The target is large ribosomal subunit protein bL21 from the Parcubacteria group.

Target sequence: MQAIVKIKGHQYLVVPKMKFRVDRMIEEEGAIVSFPEVYAIIDNDTMRVGKPIVAGASVQATVLKHARGKKVITFKYRPKARSRVKKGFKPEYTEIEITEIQI

Starting antibody Fv, its heavy (H:) and light (L:) chains each numbered sequentially: VH: EVQLVQSGAEVKKPGDSLKISCKGSGYTSTIFFWGWVRQKPGKGLEWMGIIFESILFTRYSPSSLGQVSISVDKSISTAYLQWSSLKASDTAMYYCARRDFPGEIFRYSGYFEYWGQGTLVTVSS VL: QSVLTQPPSVSAAPGQKVTISCSGSNSNIGSYSVSWYQQLPETAPKLLIYESTKRASGIPDRFSGSKSGTSATLGITGLQTGDEADYYCGTRDGNILDAVFGTGTKVTVL

The two are predicted to dock like this:
Amino acid sequence: MQAIVKIKGHQYLVVPKMKFRVDRMIEEEGAIVSFPEVYAIIDNDTMRVGKPIVAGASVQATVLKHARGKKVITFKYRPKARSRVKKGFKPEYTEIEITEIQI
Amino acid sequence: EVQLVQSGAEVKKPGDSLKISCKGSGYTSTIFFWGWVRQKPGKGLEWMGIIFESILFTRYSPSSLGQVSISVDKSISTAYLQWSSLKASDTAMYYCARRDFPGEIFRYSGYFEYWGQGTLVTVSS
Amino acid sequence: QSVLTQPPSVSAAPGQKVTISCSGSNSNIGSYSVSWYQQLPETAPKLLIYESTKRASGIPDRFSGSKSGTSATLGITGLQTGDEADYYCGTRDGNILDAVFGTGTKVTVL
Repeated sequence: MQAIVKIKGHQYLVVPKMKFRVDRMIEEEGAIVSFPEVYAIIDNDTMRVGKPIVAGASVQATVLKHARGKKVITFKYRPKARSRVKKGFKPEYTEIEITEIQI
Repeated sequence: EVQLVQSGAEVKKPGDSLKISCKGSGYTSTIFFWGWVRQKPGKGLEWMGIIFESILFTRYSPSSLGQVSISVDKSISTAYLQWSSLKASDTAMYYCARRDFPGEIFRYSGYFEYWGQGTLVTVSS
Repeated sequence: QSVLTQPPSVSAAPGQKVTISCSGSNSNIGSYSVSWYQQLPETAPKLLIYESTKRASGIPDRFSGSKSGTSATLGITGLQTGDEADYYCGTRDGNILDAVFGTGTKVTVL
């Protein structure tokens, strides 16, 4: 069984035991989280599509780890000031493991 | 009857941006996907990706992921395929295709039911 | 890249039968239904067969599809000059959403 689920503003095709990164979550490592924004359920060759969500469906996951990614540098040119603004930041993410797709 | 009408042929240079379109008409289904399929000169059909319009879910082939963008405008029944920077290897015929479903629960046998006439994209110096 | 293998060409006289094989694996044909497409010269592909054996609307019954194991077959009986085209099989690969096409077969009417 697979699901299309929205997590932190992004859509994912997920299956149980799948591990992947999402935008930083507030829940602690080891926490069990539930995602109710399920847009589709795929069970073998049968697909169920929501309006926009599949009522009563959810995706369960475990928070594995929080981390920061590599530094990303951007430039903004300011014509009136005739200067560049150099801006750097490190994206934060949370690694999760899908445990169950509930209908 | 369902018809898919694609935008006209394009002649471009490497590094150019491009957005091609596929406009659909004559259908009543609310659950469907748009697909994009390319055919390089003298080669076969290659699936590029799909978008499920009702949920705006996009799935790309490995070779298309990060190379193109698939989108829709629901208000004008139009799907798009977009490049930020074309390469000479992007020279191909591009087909849009469509699969319509009878309702919210269906057997997904993801074949391409309806096809546009194709958009030829030529990328050369 | 496609992993569905078709013969590059087949040919026969008018009125004869041709068959076109499509060879895949357990991750595609072995797990998912097969579709067949006809591409006449200088035209878009057209659906012939869906769900391995069903003819699309308007397709004559001299076109037939079958599937066994990791292979599929398109049959064309009563071959006509208008059947001269490229033929592609298609299916899913690895999951229900990812598509793959065959390498294509040119049918020539002698």

Nothing here is measured in a lab: all structures and outcomes are computed predictions.

## Trial 1: H:F106S

The H:F106S variant's estimated affinity is lower than that of the starting design, our working design for now. H:Phe106, in CDR-H3, forms a backbone-to-backbone hydrogen bond with target Met47 and rests its ring against Met47 and Val49. Serine keeps the bond but loses the packing, suggesting that this strand needs hydrophobic cover as well as backbone pairing.

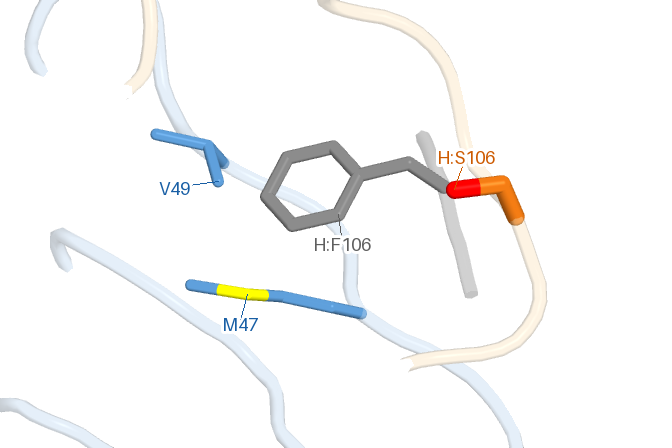
H:F106S beside target Met47 and Val49, with the old side chain gray, the new one orange and target residues blue. These views use one predicted model apiece and draw its polar contacts as dashes; only those that persist from model to model count as bonds in the text.

## Trial 2: H:E104V

Carrying H:E104V, the binder is predicted to attach about as firmly as the working design. Valine gives up the glutamate's salt bridge to target Lys51, but still lies against that lysine and keeps the backbone hydrogen bond with Val49. The charge pair therefore seems dispensable, and the working design stays.

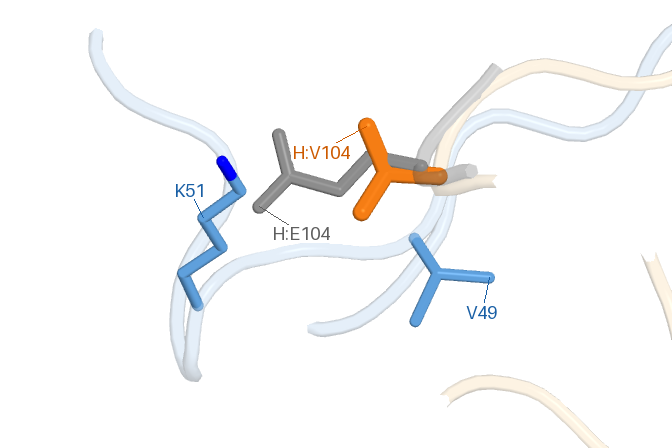
H:E104V with target Val49 and Lys51.

## Trial 3: H:Y108K

For H:Y108K, predicted binding goes down. Lysine preserves the backbone hydrogen bond with target Asp45, but leans on Asp45 where tyrosine covered Met47. Next door, H:Arg107 loses its Asp45 contact and salt bridge and meets Thr46 instead. New contacts from L:Tyr32 to Asp45 and L:Ile96 to Met47 apparently cannot compensate.

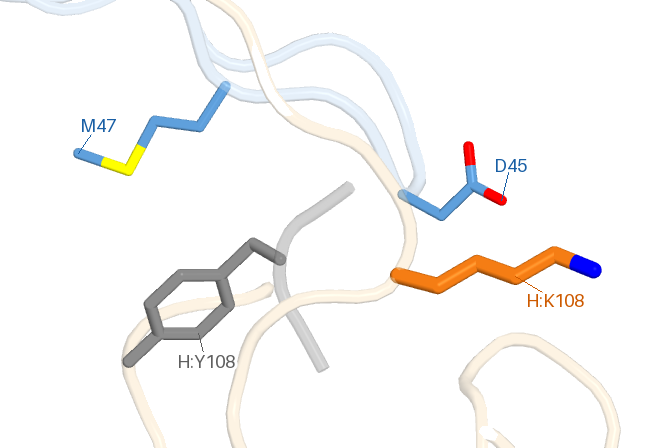
H:Y108K with target Asp45 and Met47.

## Trial 4: H:I105E

With H:I105E, computed binding is essentially unchanged. Isoleucine lies against target Arg48, while glutamate touches both Arg48 and Thr46. No salt bridge appears, a reminder that neighboring opposite charges need not pair. Isoleucine is retained.

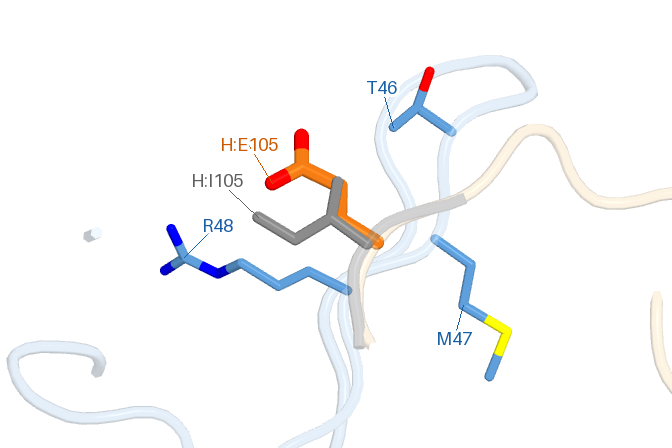
H:I105E with target Thr46, Met47 and Arg48.

## Trial 5: H:F52G

When introduced, H:F52G severely impairs predicted binding. H:Phe52, in CDR-H2, is another ring against target Met47. The glycine variant has no reliable modelled placement, so its contacts cannot be read. Removing the ring plausibly leaves a cavity and loosens the loop.

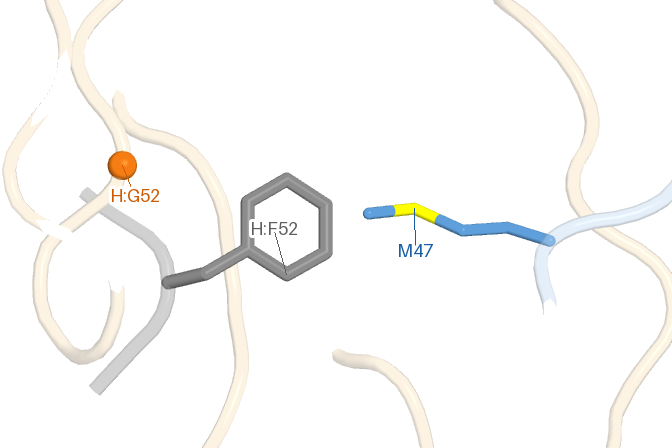
H:F52G with target Met47.

## Trial 6: H:I105H

The H:I105H variant's estimated affinity is far below the working design's. Isoleucine's contact with target Arg48 cannot be compared with histidine's, because the variant finds no trustworthy position on the target. A rigid ring may fit poorly where flexible glutamate was accepted, but this is conjecture.

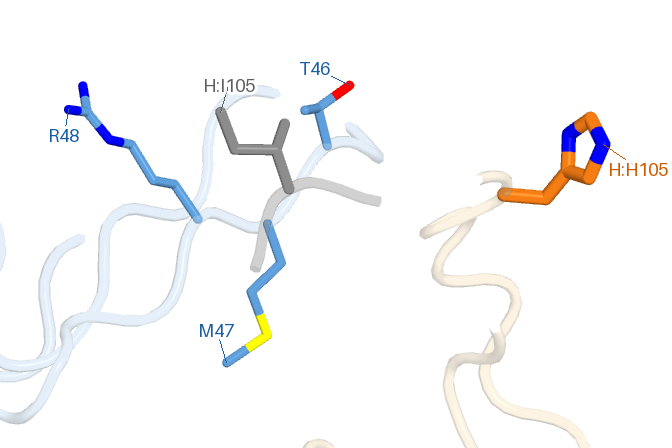
H:I105H laid onto the earlier design's pose, with target Thr46, Met47 and Arg48.

## Trial 7: H:I55W

Carrying H:I55W, the binder is expected to attach much less firmly. H:Ile55, in CDR-H2, sits against target Tyr39 and hydrogen-bonds through its backbone to Gln11. Tryptophan keeps both interactions and reaches Ala40 and Val49, while H:Phe57 gains a contact with Tyr12. These additions do not explain the loss, though the bulky ring may strain the fit.

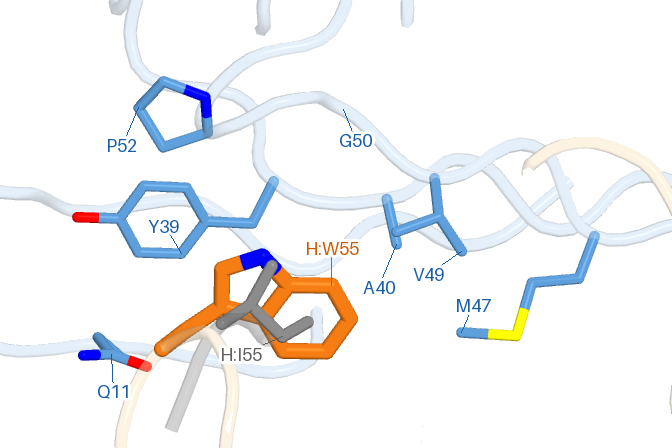
H:I55W with target Gln11, Tyr39, Ala40, Met47, Val49, Gly50 and Pro52.

## Trial 8: L:L97F

For L:L97F, predicted binding goes up. Leucine at this CDR-L3 position reaches only target Leu13, whereas phenylalanine spans Ile4, Leu13, Ile42 and Met47. These strand residues form a hydrophobic patch, and the broader ring probably shields more of it from water. The substitution joins the working design.

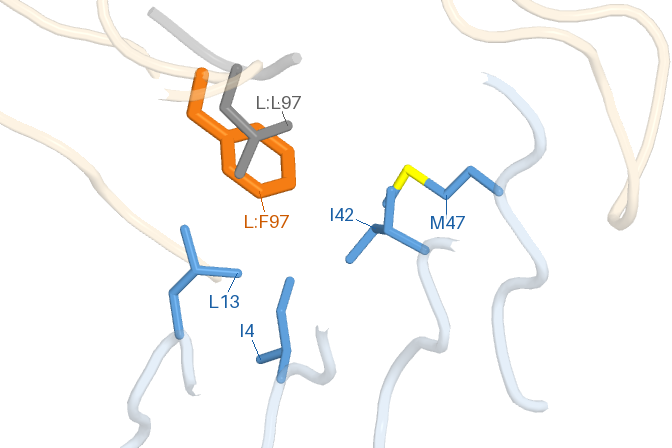
L:L97F with target Ile4, Leu13, Ile42 and Met47.

## Trial 9: H:Y108G

With H:Y108G, computed binding is greatly weakened. Glycine keeps the backbone pairing with target Asp45 and adds another hydrogen bond to it, while H:Ile55 picks up Ile4 and L:Ile96 picks up Met47. As with lysine, however, both the ring on Met47 and the H:Arg107 salt bridge to Asp45 disappear. Tyrosine may cover the methionine and steady its own loop at once.

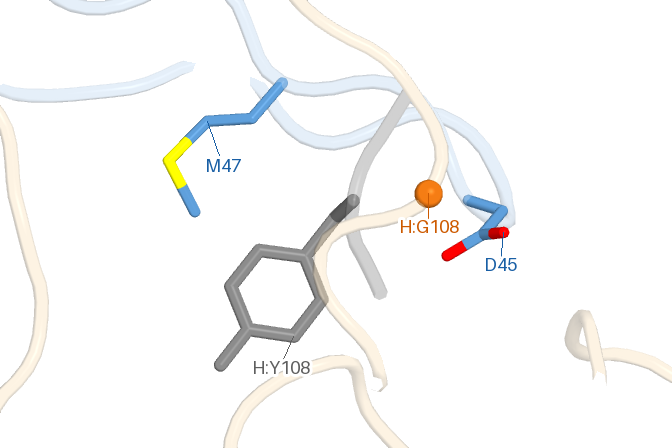
H:Y108G with target Asp45 and Met47.

## Trial 10: H:I105T

When introduced, H:I105T has little effect on predicted binding. Threonine, branched like isoleucine but smaller and polar, only grazes target Thr46, Met47 and Arg48. Isoleucine's closer packing on Arg48 thus seems to contribute little, and the working design is unchanged.

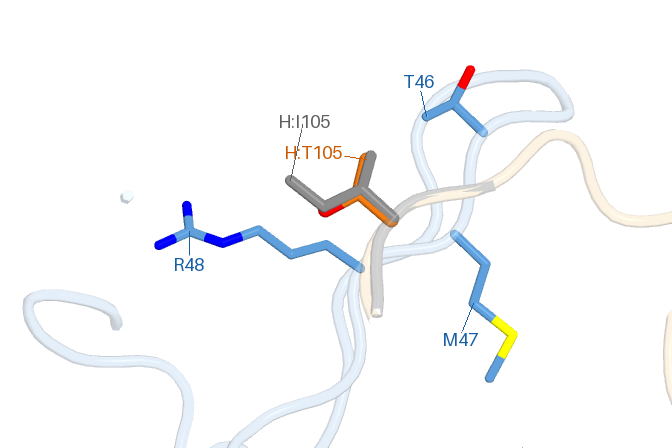
H:I105T with target Thr46, Met47 and Arg48.

## Trial 11: L:F97V

The L:F97V variant's estimated affinity is lower than the working design's. Valine holds on to target Leu13 but falls short of Ile4, Ile42 and Met47. It resembles the original leucine in this, supporting the idea that the patch rewards reach as well as hydrophobicity. Phenylalanine stays.

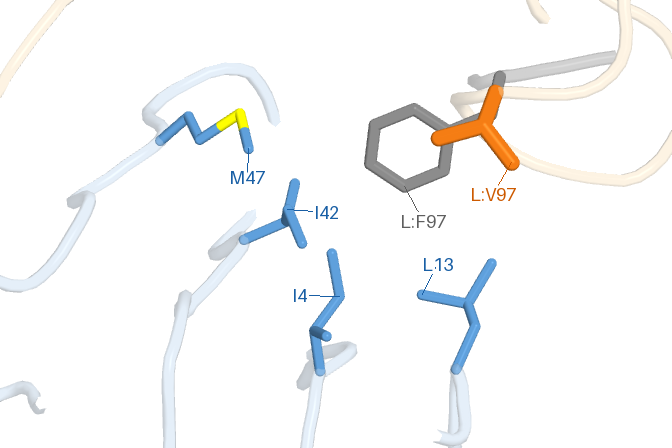
L:F97V with target Ile4, Leu13, Ile42 and Met47.

## Trial 12: H:I105D

Carrying H:I105D, the binder is predicted to attach far less firmly. Aspartate trades the packing on target Arg48 for glancing contact with Thr46, Met47 and Arg48, while H:Phe33 gains Met47 and H:Ile55 gains Ile4. The contacts leave the drop unexplained: threonine touches just as lightly, and glutamate carries the same charge. Perhaps aspartate and histidine both disfavor the backbone shape needed to pair with the target strand.

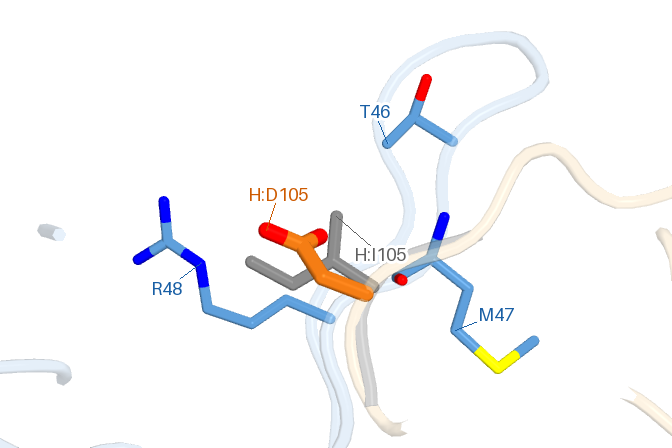
H:I105D with target Thr46, Met47 and Arg48.

## Trial 13: H:I55N

For H:I55N, predicted binding goes down sharply. Asparagine loses the backbone hydrogen bond to target Gln11, bonds to the Tyr39 backbone instead, and lies against Tyr39 and Pro52. Nearby, H:Thr30 hydrogen-bonds to Lys51, H:Ile31 contacts Lys51, and H:Ser54 bonds to the Gly50 backbone. The new polar contacts seem a poor exchange for the original fit. Together with tryptophan, this suggests that position 55 suits a medium-sized hydrophobic side chain.

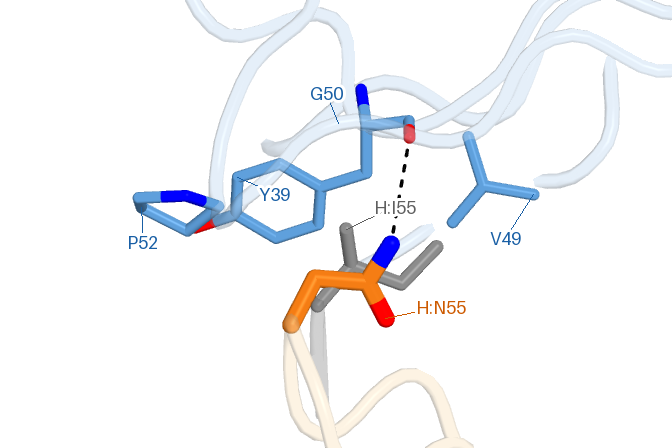
H:I55N, with the old binder laid onto the new pose, beside target Tyr39, Val49, Gly50 and Pro52.

## Trial 14: H:F106R

With H:F106R, computed binding is much weaker. Arginine merely brushes target Asp45, Thr46 and Met47, losing both the ring's packing and the backbone bond with Met47. The disruption spreads: H:Glu104 loses its backbone bond with Val49, H:Ile105 its packing on Arg48, and H:Arg107 its packing on Asp45. Like serine, arginine seems a poor match for this hydrophobic surface, and it also unsettles the strand pairing.

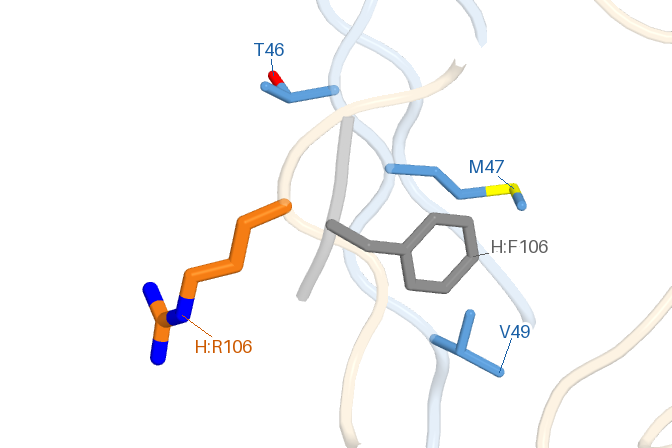
H:F106R with target Thr46, Met47 and Val49.

## Trial 15: H:I31Y

When introduced, H:I31Y improves predicted binding. Both isoleucine and tyrosine at this CDR-H1 position rest on target Val49, so no new partner explains the gain. The flat ring may simply cover the valine better. This substitution is carried into the working design.

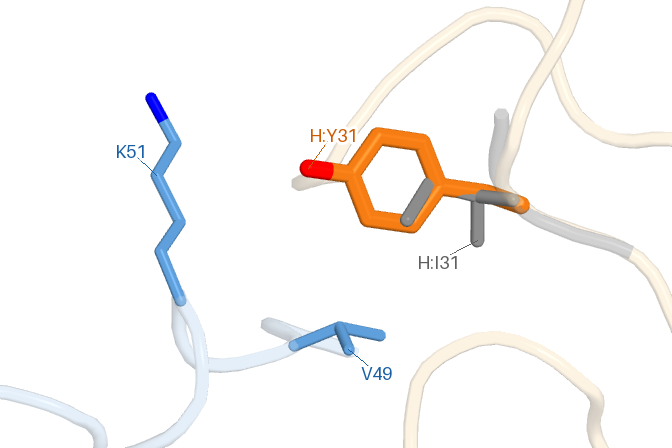
H:I31Y with target Val49 and Lys51.

## Trial 16: L:S31R

The L:S31R variant's estimated affinity is close to the working design's. Neither serine nor arginine at this CDR-L1 position makes lasting contact with the target. The salt bridge from H:Arg107 to target Asp45 disappears at no evident cost, which makes the lost tyrosine ring the likelier cause of the drops at H:Tyr108. Serine is kept.

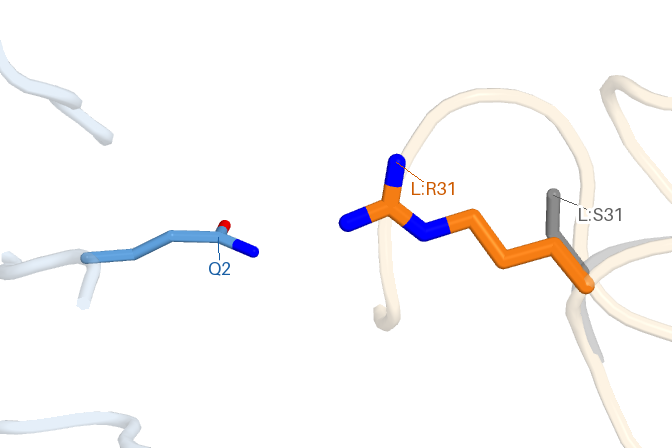
L:S31R with target Gln2.

## The final design

The best design carries H:I31Y+L:L97F. Its predicted binding is far better than that of the starting design, and its interface is modelled with confidence.

Final sequence: VH: EVQLVQSGAEVKKPGDSLKISCKGSGYTSTYFFWGWVRQKPGKGLEWMGIIFESILFTRYSPSSLGQVSISVDKSISTAYLQWSSLKASDTAMYYCARRDFPGEIFRYSGYFEYWGQGTLVTVSS VL: QSVLTQPPSVSAAPGQKVTISCSGSNSNIGSYSVSWYQQLPETAPKLLIYESTKRASGIPDRFSGSKSGTSATLGITGLQTGDEADYYCGTRDGNIFDAVFGTGTKVTVL

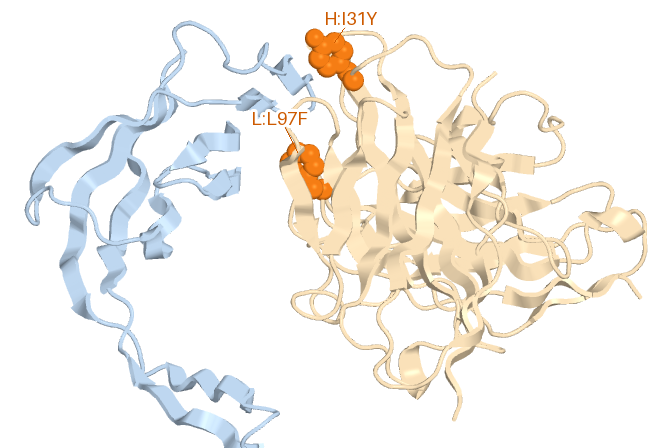
The whole final complex, with the target pale blue, the binder pale orange and side chains that differ from the start as orange spheres.

## What this target wants

The predictions favor backbone pairing surrounded by aromatic cover. In CDR-H3, H:Glu104, H:Phe106 and H:Tyr108 hydrogen-bond to the backbones of target Val49, Met47 and Asp45, respectively. Met47 is the hub, contacted by H:Phe52, H:Phe106, H:Tyr108 and L:Phe97, and every non-aromatic alternative tried at these positions does worse.

On either side, the predictions favor a tyrosine at H:31 over target Val49, and a phenylalanine at L:97 that reaches Ile4 and Leu13. H:Ile55, against Tyr39 and bonded to Gln11, does best left as it is. H:Phe57 on Ile4 and Gln11, L:Asn95 on Leu13 and L:Ile96 on Ile42 also contribute contacts, but are untested.

Charge appears secondary, since the salt bridge to either target Lys51 or Asp45 can go with little predicted effect. H:105 accepts isoleucine, glutamate or threonine, but the predictions argue against histidine or aspartate there. They also argue against tryptophan or asparagine at H:55, and against replacing the rings around Met47 with small or charged side chains.